# Tuning a minibinder against an Lrp/AsnC family regulator

The starting design was a 64-residue minibinder against an Lrp/AsnC family transcriptional regulator from Actinomycetota.

Starting design: SEPDRVVIKISMPAPDGRTNSATLVAEGDDVTIEDADGLEDPEFREFLEFQIDLILEARRRRRA

Target, possibly one domain of the protein: MYSYGRVREGEASFLGGETVKAFVLIKVEPGKIREAFEAISGMRSVVETYCITGPDDIIAVLESDDAKGVSEVVIADLHDVQGIKGTDTRIVVELP

Predicted complex (target, then binder):
């Protein structure tokens, strides 16, 4: 089984900081970037939010217990934010 | 009244050290896979199915 940066459920090693971390690049409709930034900054699991240059408008840093939790925020919660045109989710990996 | 089309890209590590990736396009009540690398990996396919289910559920909730 391939682990996506998660710690086995029920292990005390959770205290070792083994959460899933992800960077989400977000495209927003022009004119709605500030509104989207504010909404995203207040979402659960979002620990940092920045407006950025380049092809995307916002980058959010997420921390969750597993990759499915990241997906729930990116898909379910973000669908309620006005002006979202797309997301690109990059899950942080552990180097061998 | 809202943009109907949302593009969702996901990348994740593969067991062989390569990157599996896909682009999901949600438009209306449909989700399509436009661009994908790594669909031969059953864990990646399972994760994509989870993503698609979340997208469809979220869009149903907005329409209700």

All structures and outcomes here were computed, with a predicted interface rather than an assay deciding each result.

The binder's first strand lay alongside a target strand, its V7 and K9 forming backbone hydrogen bonds with the target's K85, T87 and T89. Its helix rested on a target helix, with binder F50, Q51, L54 and I55 covering target K68, S71, E72 and I75. Farther along, binder A58, R59 and R62 gathered around target H79.

## 1. I8N, I10M and F50E

Binder I8 had grazed target H79 and T87, I10 had touched T89, and F50 had rested against K68 and S71. Together, the swaps made the design bind worse in the prediction.

Binder N8 hydrogen-bonded to target H79 and T87, N8 and M10 met I75, and E50 formed a salt bridge with K68. The polar bonds may not have repaid the loss of hydrophobic side chains.

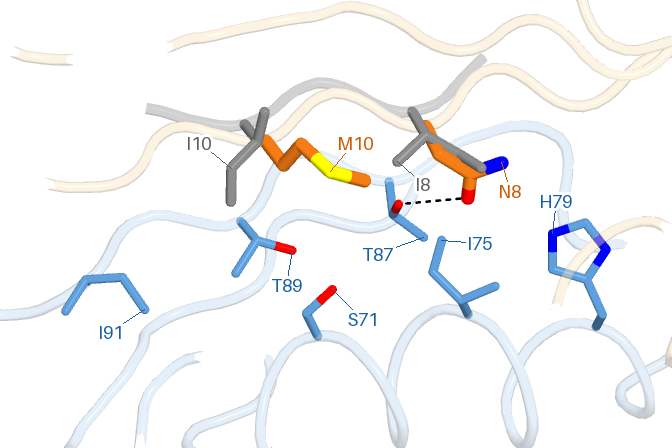
I8N and I10M near target I75, H79, T87 and T89, with old side chains gray, new ones orange and target residues blue. Here and below, any dashes link polar atoms that lie close in one sampled model; some don't hold up in repeat predictions, and the text doesn't count them.

## 2. K9Q

Binder K9 had paired with the backbone of target T87 and T89 while leaning on D88. The swap likely made it a far looser binder than the running best.

No reliable bound arrangement emerged. Glutamine can make the same backbone bonds, so lysine's positive charge beside the acidic D88 probably mattered.

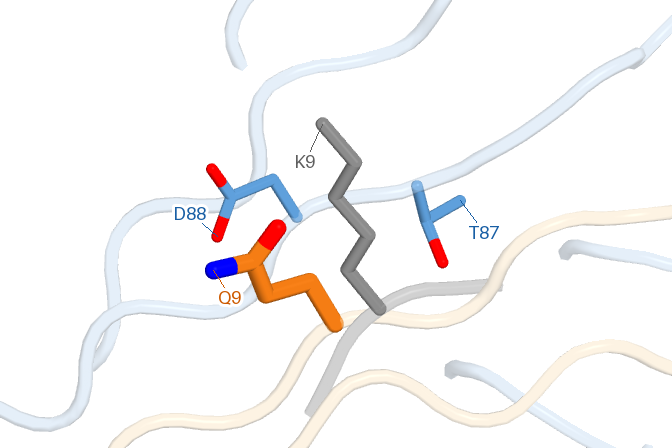
K9Q beside target T87 and D88.

## 3. S11D and L54A

Binder S11 had brushed target T89, R90 and I91, while L54 had covered S71, E72 and I75. The predicted effect on binding was a large reduction.

The binder could not be placed with confidence. Alanine may have left a hollow between the helices, though the new aspartate could also have contributed.

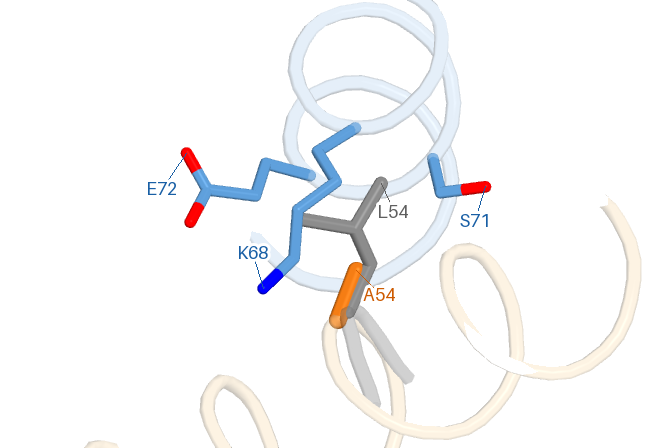
L54A near target K68, S71 and E72, with the old binder laid onto the new pose.

## 4. L54Y and I55V

Binder L54 and I55 had shared target I75, with L54 also touching S71 and E72. These swaps made the modelled binding far worse.

The binder's position became uncertain. Tyrosine was perhaps too bulky, or valine too short, but this round could not separate them.

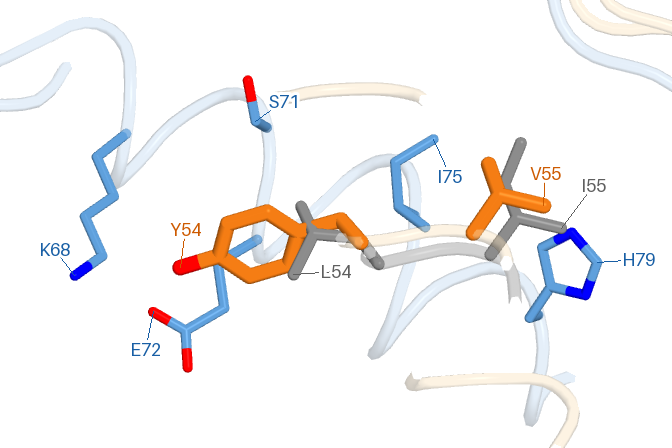
L54Y and I55V facing target S71, E72, I75 and H79.

## 5. F50N and A58H

Binder F50 had lain against target K68 and S71, and A58 against H79. The pair likely made a looser binder.

The binder shifted. Its H58 touched target A76 and hydrogen-bonded to D80, but N50 found no lasting partner. Losing the phenyl ring plausibly outweighed the gains.

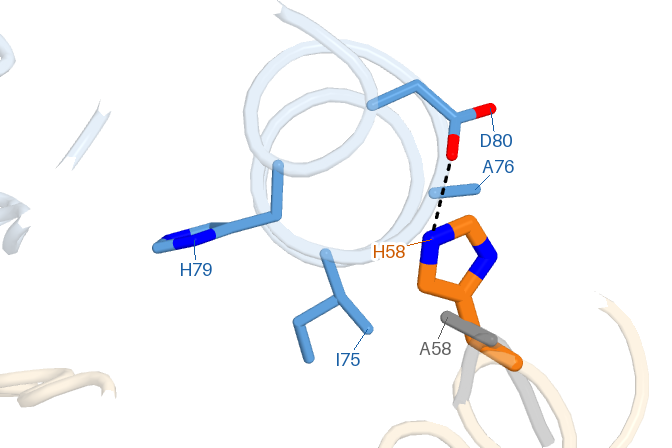
A58H among target I75, A76, H79 and D80.

## 6. A58G

Binder A58 had offered a methyl group to target H79. The computed effect of removing it was a reduction in binding.

Binder G58 held no stable contact, and R59 lost its hydrogen bond to target H79, although R62 gained a salt bridge with D80. Glycine probably cost both packing and helix stability.

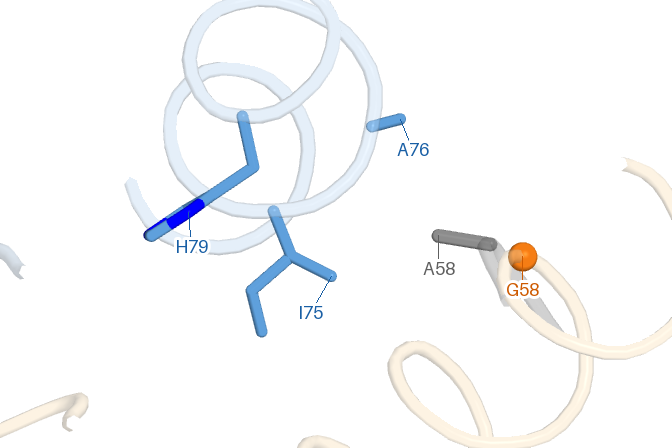
A58G opposite target I75, A76 and H79.

## 7. F50L

The ring of binder F50 had contacted target K68 and S71. With leucine there, the design was predicted to bind worse.

Binder L50 touched target E72 instead, while Q51 lost its hydrogen bond to S71 and L54 its packing there. Hydrophobicity alone seemed insufficient to replace a flat ring.

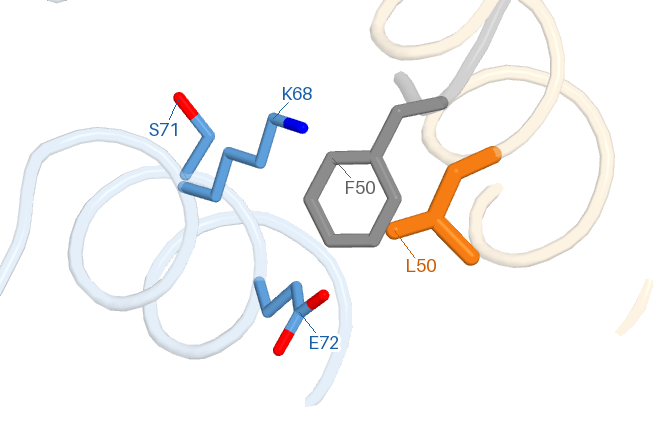
F50L beside target K68, S71 and E72.

## 8. K9Q, F50W and I55V

Binder K9 had engaged target T87, D88 and T89, F50 had met K68 and S71, and I55 had touched I75. The combination likely made a much looser binder.

There was no dependable complex to inspect. K9Q alone had done similar damage, so little could be learned about the other swaps.

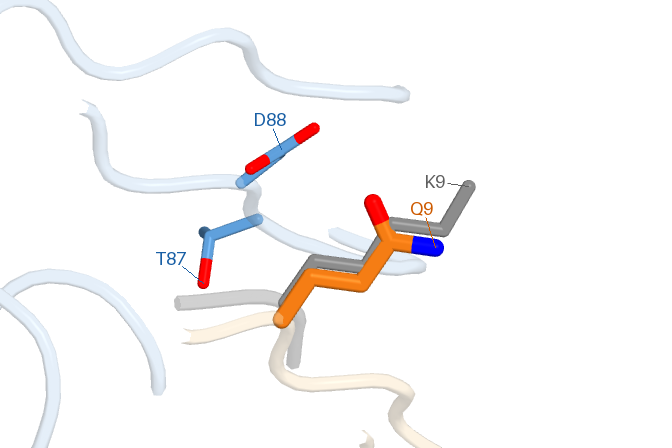
K9Q next to target T87 and D88.

## 9. F50E and L54F

Binder F50 and L54 had together spanned target K68, S71, E72 and I75. The expected effect on binding was a steep reduction, leaving the starting design as the running best.

The prediction settled on no clear placement. F50E had been less disruptive among the swaps of round 1, suggesting, without proving, that phenylalanine fitted poorly at position 54.

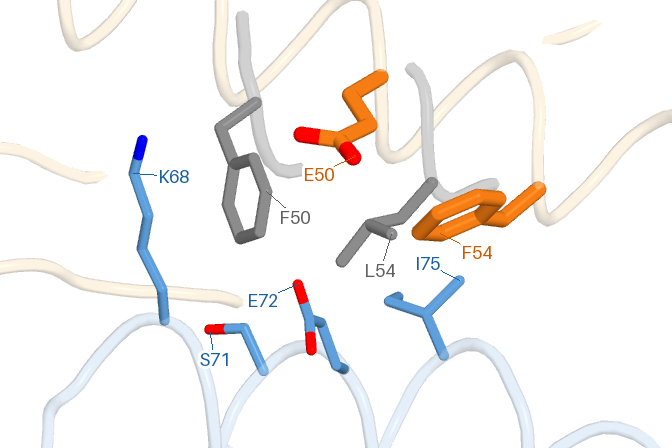
L54F and F50E against target K68, S71, E72 and I75.

## 10. E46D and A58V

Binder E46 had lacked a consistent partner, and A58 had touched target H79. These swaps made the design bind better in the prediction, and both were carried forward.

Binder V58 rested on target A76, while D46 remained unengaged. Along the strand, binder I8 met target H79, I10 met I91, and S11 paired with the I91 backbone. The binder may have seated more fully, though neither swap could claim the credit alone.

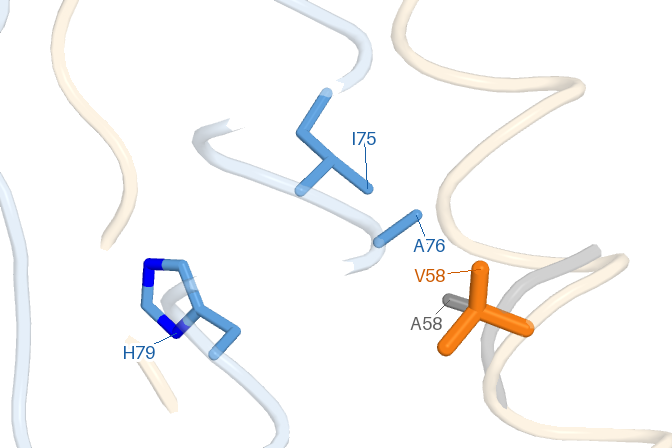
A58V near target I75, A76 and H79.

## 11. I10S and F50H

In the new running best, binder I10 had touched target T89 and I91, and F50 had touched K68 and E72. The swaps likely left the binder neither tighter nor looser, and were not kept.

Binder H50 retained those partners and hydrogen-bonded to target E72, whereas S10 only skimmed T89 and S11 lost its backbone pairing. Histidine's ring plausibly stood in for phenylalanine, though a gain and a loss might have cancelled.

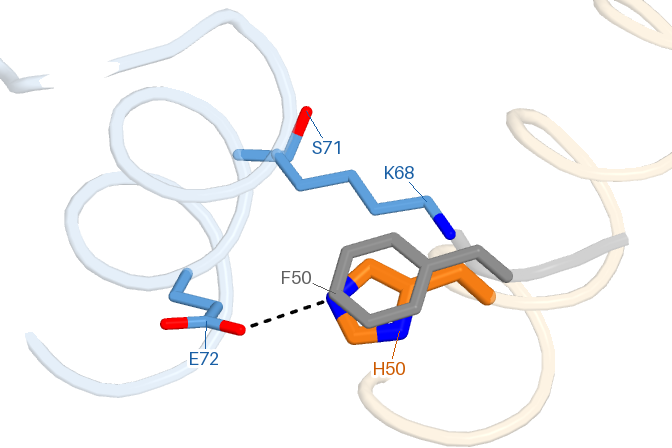
F50H beside target K68, S71 and E72.

## 12. F50V and V58I

Binder F50 had leaned on target K68 and E72, and V58 on A76. The predicted effect was a reduction in binding.

The binder moved, its I58 reaching target I75 and A76 while V50 held nothing steadily and I10 left T89 and I91. The missing ring was again a reasonable suspect, although isoleucine's bulk could have contributed.

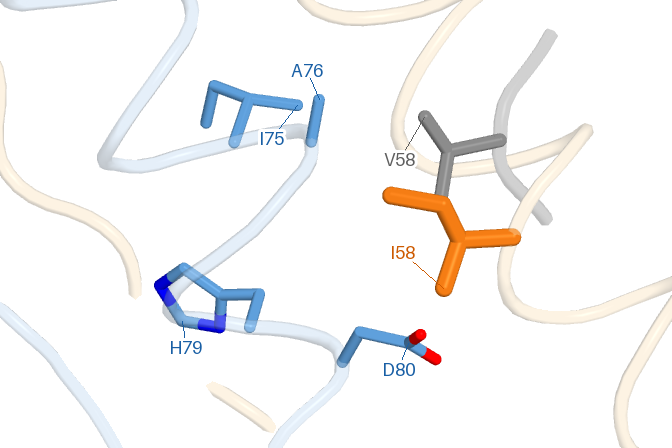
V58I among target I75, A76, H79 and D80.

## 13. L54M

Binder L54 had sat against target E72 and I75. Methionine made the modelled binding worse.

Binder M54 kept those partners and added target S71, while R62 lost its packing against D80. The contacts did not clearly explain the result, though leucine's branched, less flexible shape may have fitted better.

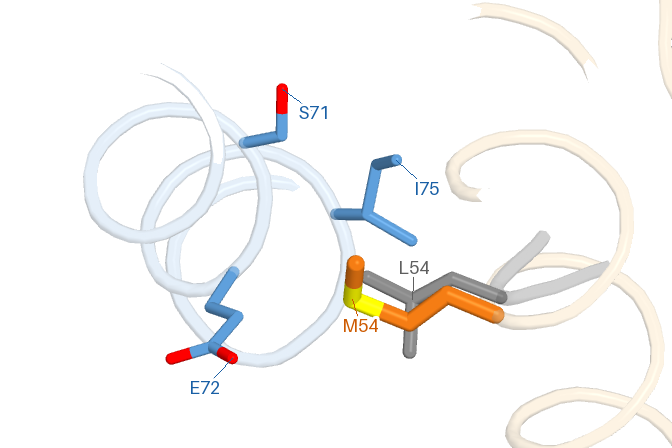
L54M facing target S71, E72 and I75.

## 14. Q51N

Binder Q51 had rested on target S71 and I75. Shortening it likely made a tighter binder, which became the running best.

Binder N51 hydrogen-bonded to target S71 and still touched I75. Binder D46 gained a salt bridge with target K68 and V6 met K85, although I10 lost its packing. The shorter amide probably suited the spacing between the helices.

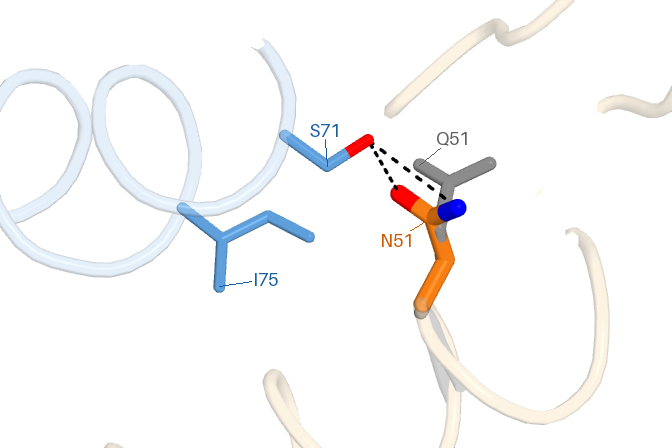
Q51N beside target S71 and I75.

## 15. V58A

Binder V58 had contacted target A76. The computed effect of restoring alanine was about neutral, so valine stayed.

Binder A58 only grazed target I75, and L54 replaced F50 against S71. Either small side chain apparently sufficed, a reason for caution in crediting round 10 to valine.

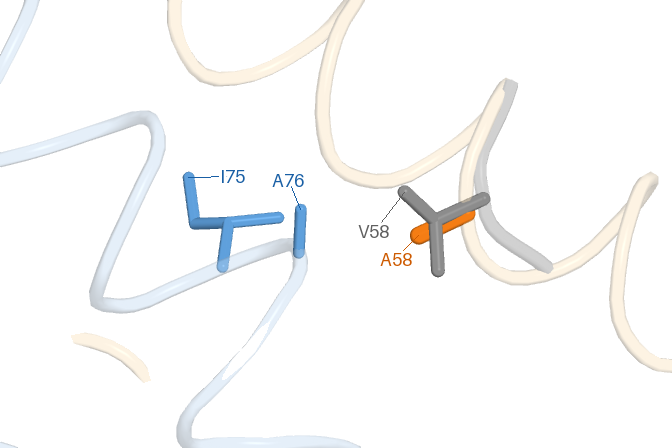
V58A opposite target I75 and A76.

## 16. E2P, V6Q and M12L

Binder V6 had touched target H79 and K85, while E2 and M12 had no regular partners in the running best. With these swaps the design was predicted to bind better, and all were kept.

Binder Q6 hydrogen-bonded to the target's H79 side chain and the backbone of H79 and I84. Binder P2 met target D80, P3 settled against E29, G83 and I84, and L12 merely brushed A67. Anchoring the binder's N-terminal end seemed the likeliest benefit, though no swap was tested alone.

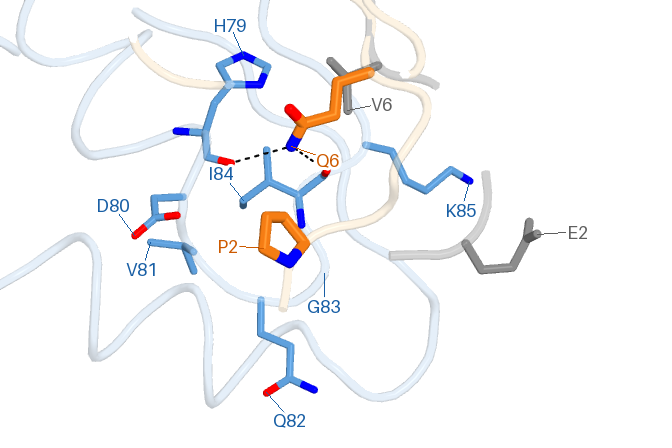
V6Q and E2P near target H79, D80, G83, I84 and K85.

## The resulting design

The design from round 16 was the overall best, carrying E2P, V6Q, M12L, E46D, Q51N and A58V. It was predicted to bind far better than the start, with a confidently modelled interface.

Final design: SPPDRQVIKISLPAPDGRTNSATLVAEGDDVTIEDADGLEDPEFRDFLEFNIDLILEVRRRRRA

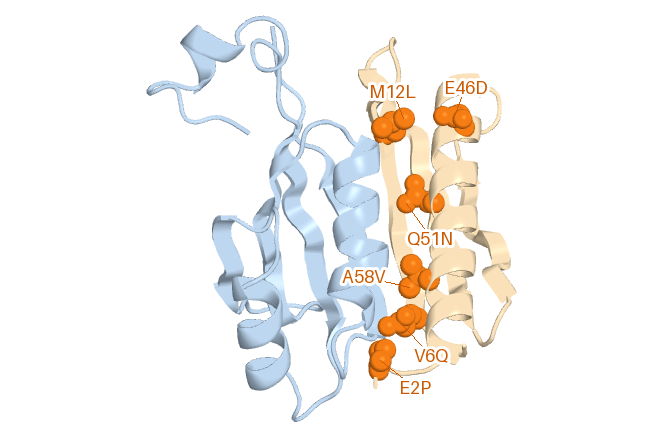
The whole final complex, with the target pale blue, the binder pale orange and side chains that differ from the start as orange spheres.

## What this target wanted

The predictions favored a binder strand paired through V7 and K9 with target K85, T87 and T89, keeping lysine beside target D88. Glutamine at binder position 6 and proline at 2, favored as part of a group, extended the interface around target H79 to I84.

On the binder's helix, they favored a flat ring at 50 against target K68 and E72, a short amide at 51 for target S71, and leucine at 54 beside isoleucine at 55 over target I75. Alanine or valine served at 58. Binder D46 and R62 flanked this patch with salt bridges to target K68 and D80.

The clearest choices to avoid in the binder were glutamine at 9, leucine at 50, methionine at 54 and glycine at 58, each predicted to weaken binding on its own. Other ringless residues at 50, and alanine or aromatics at 54, also fared poorly, though they were tried only alongside other swaps.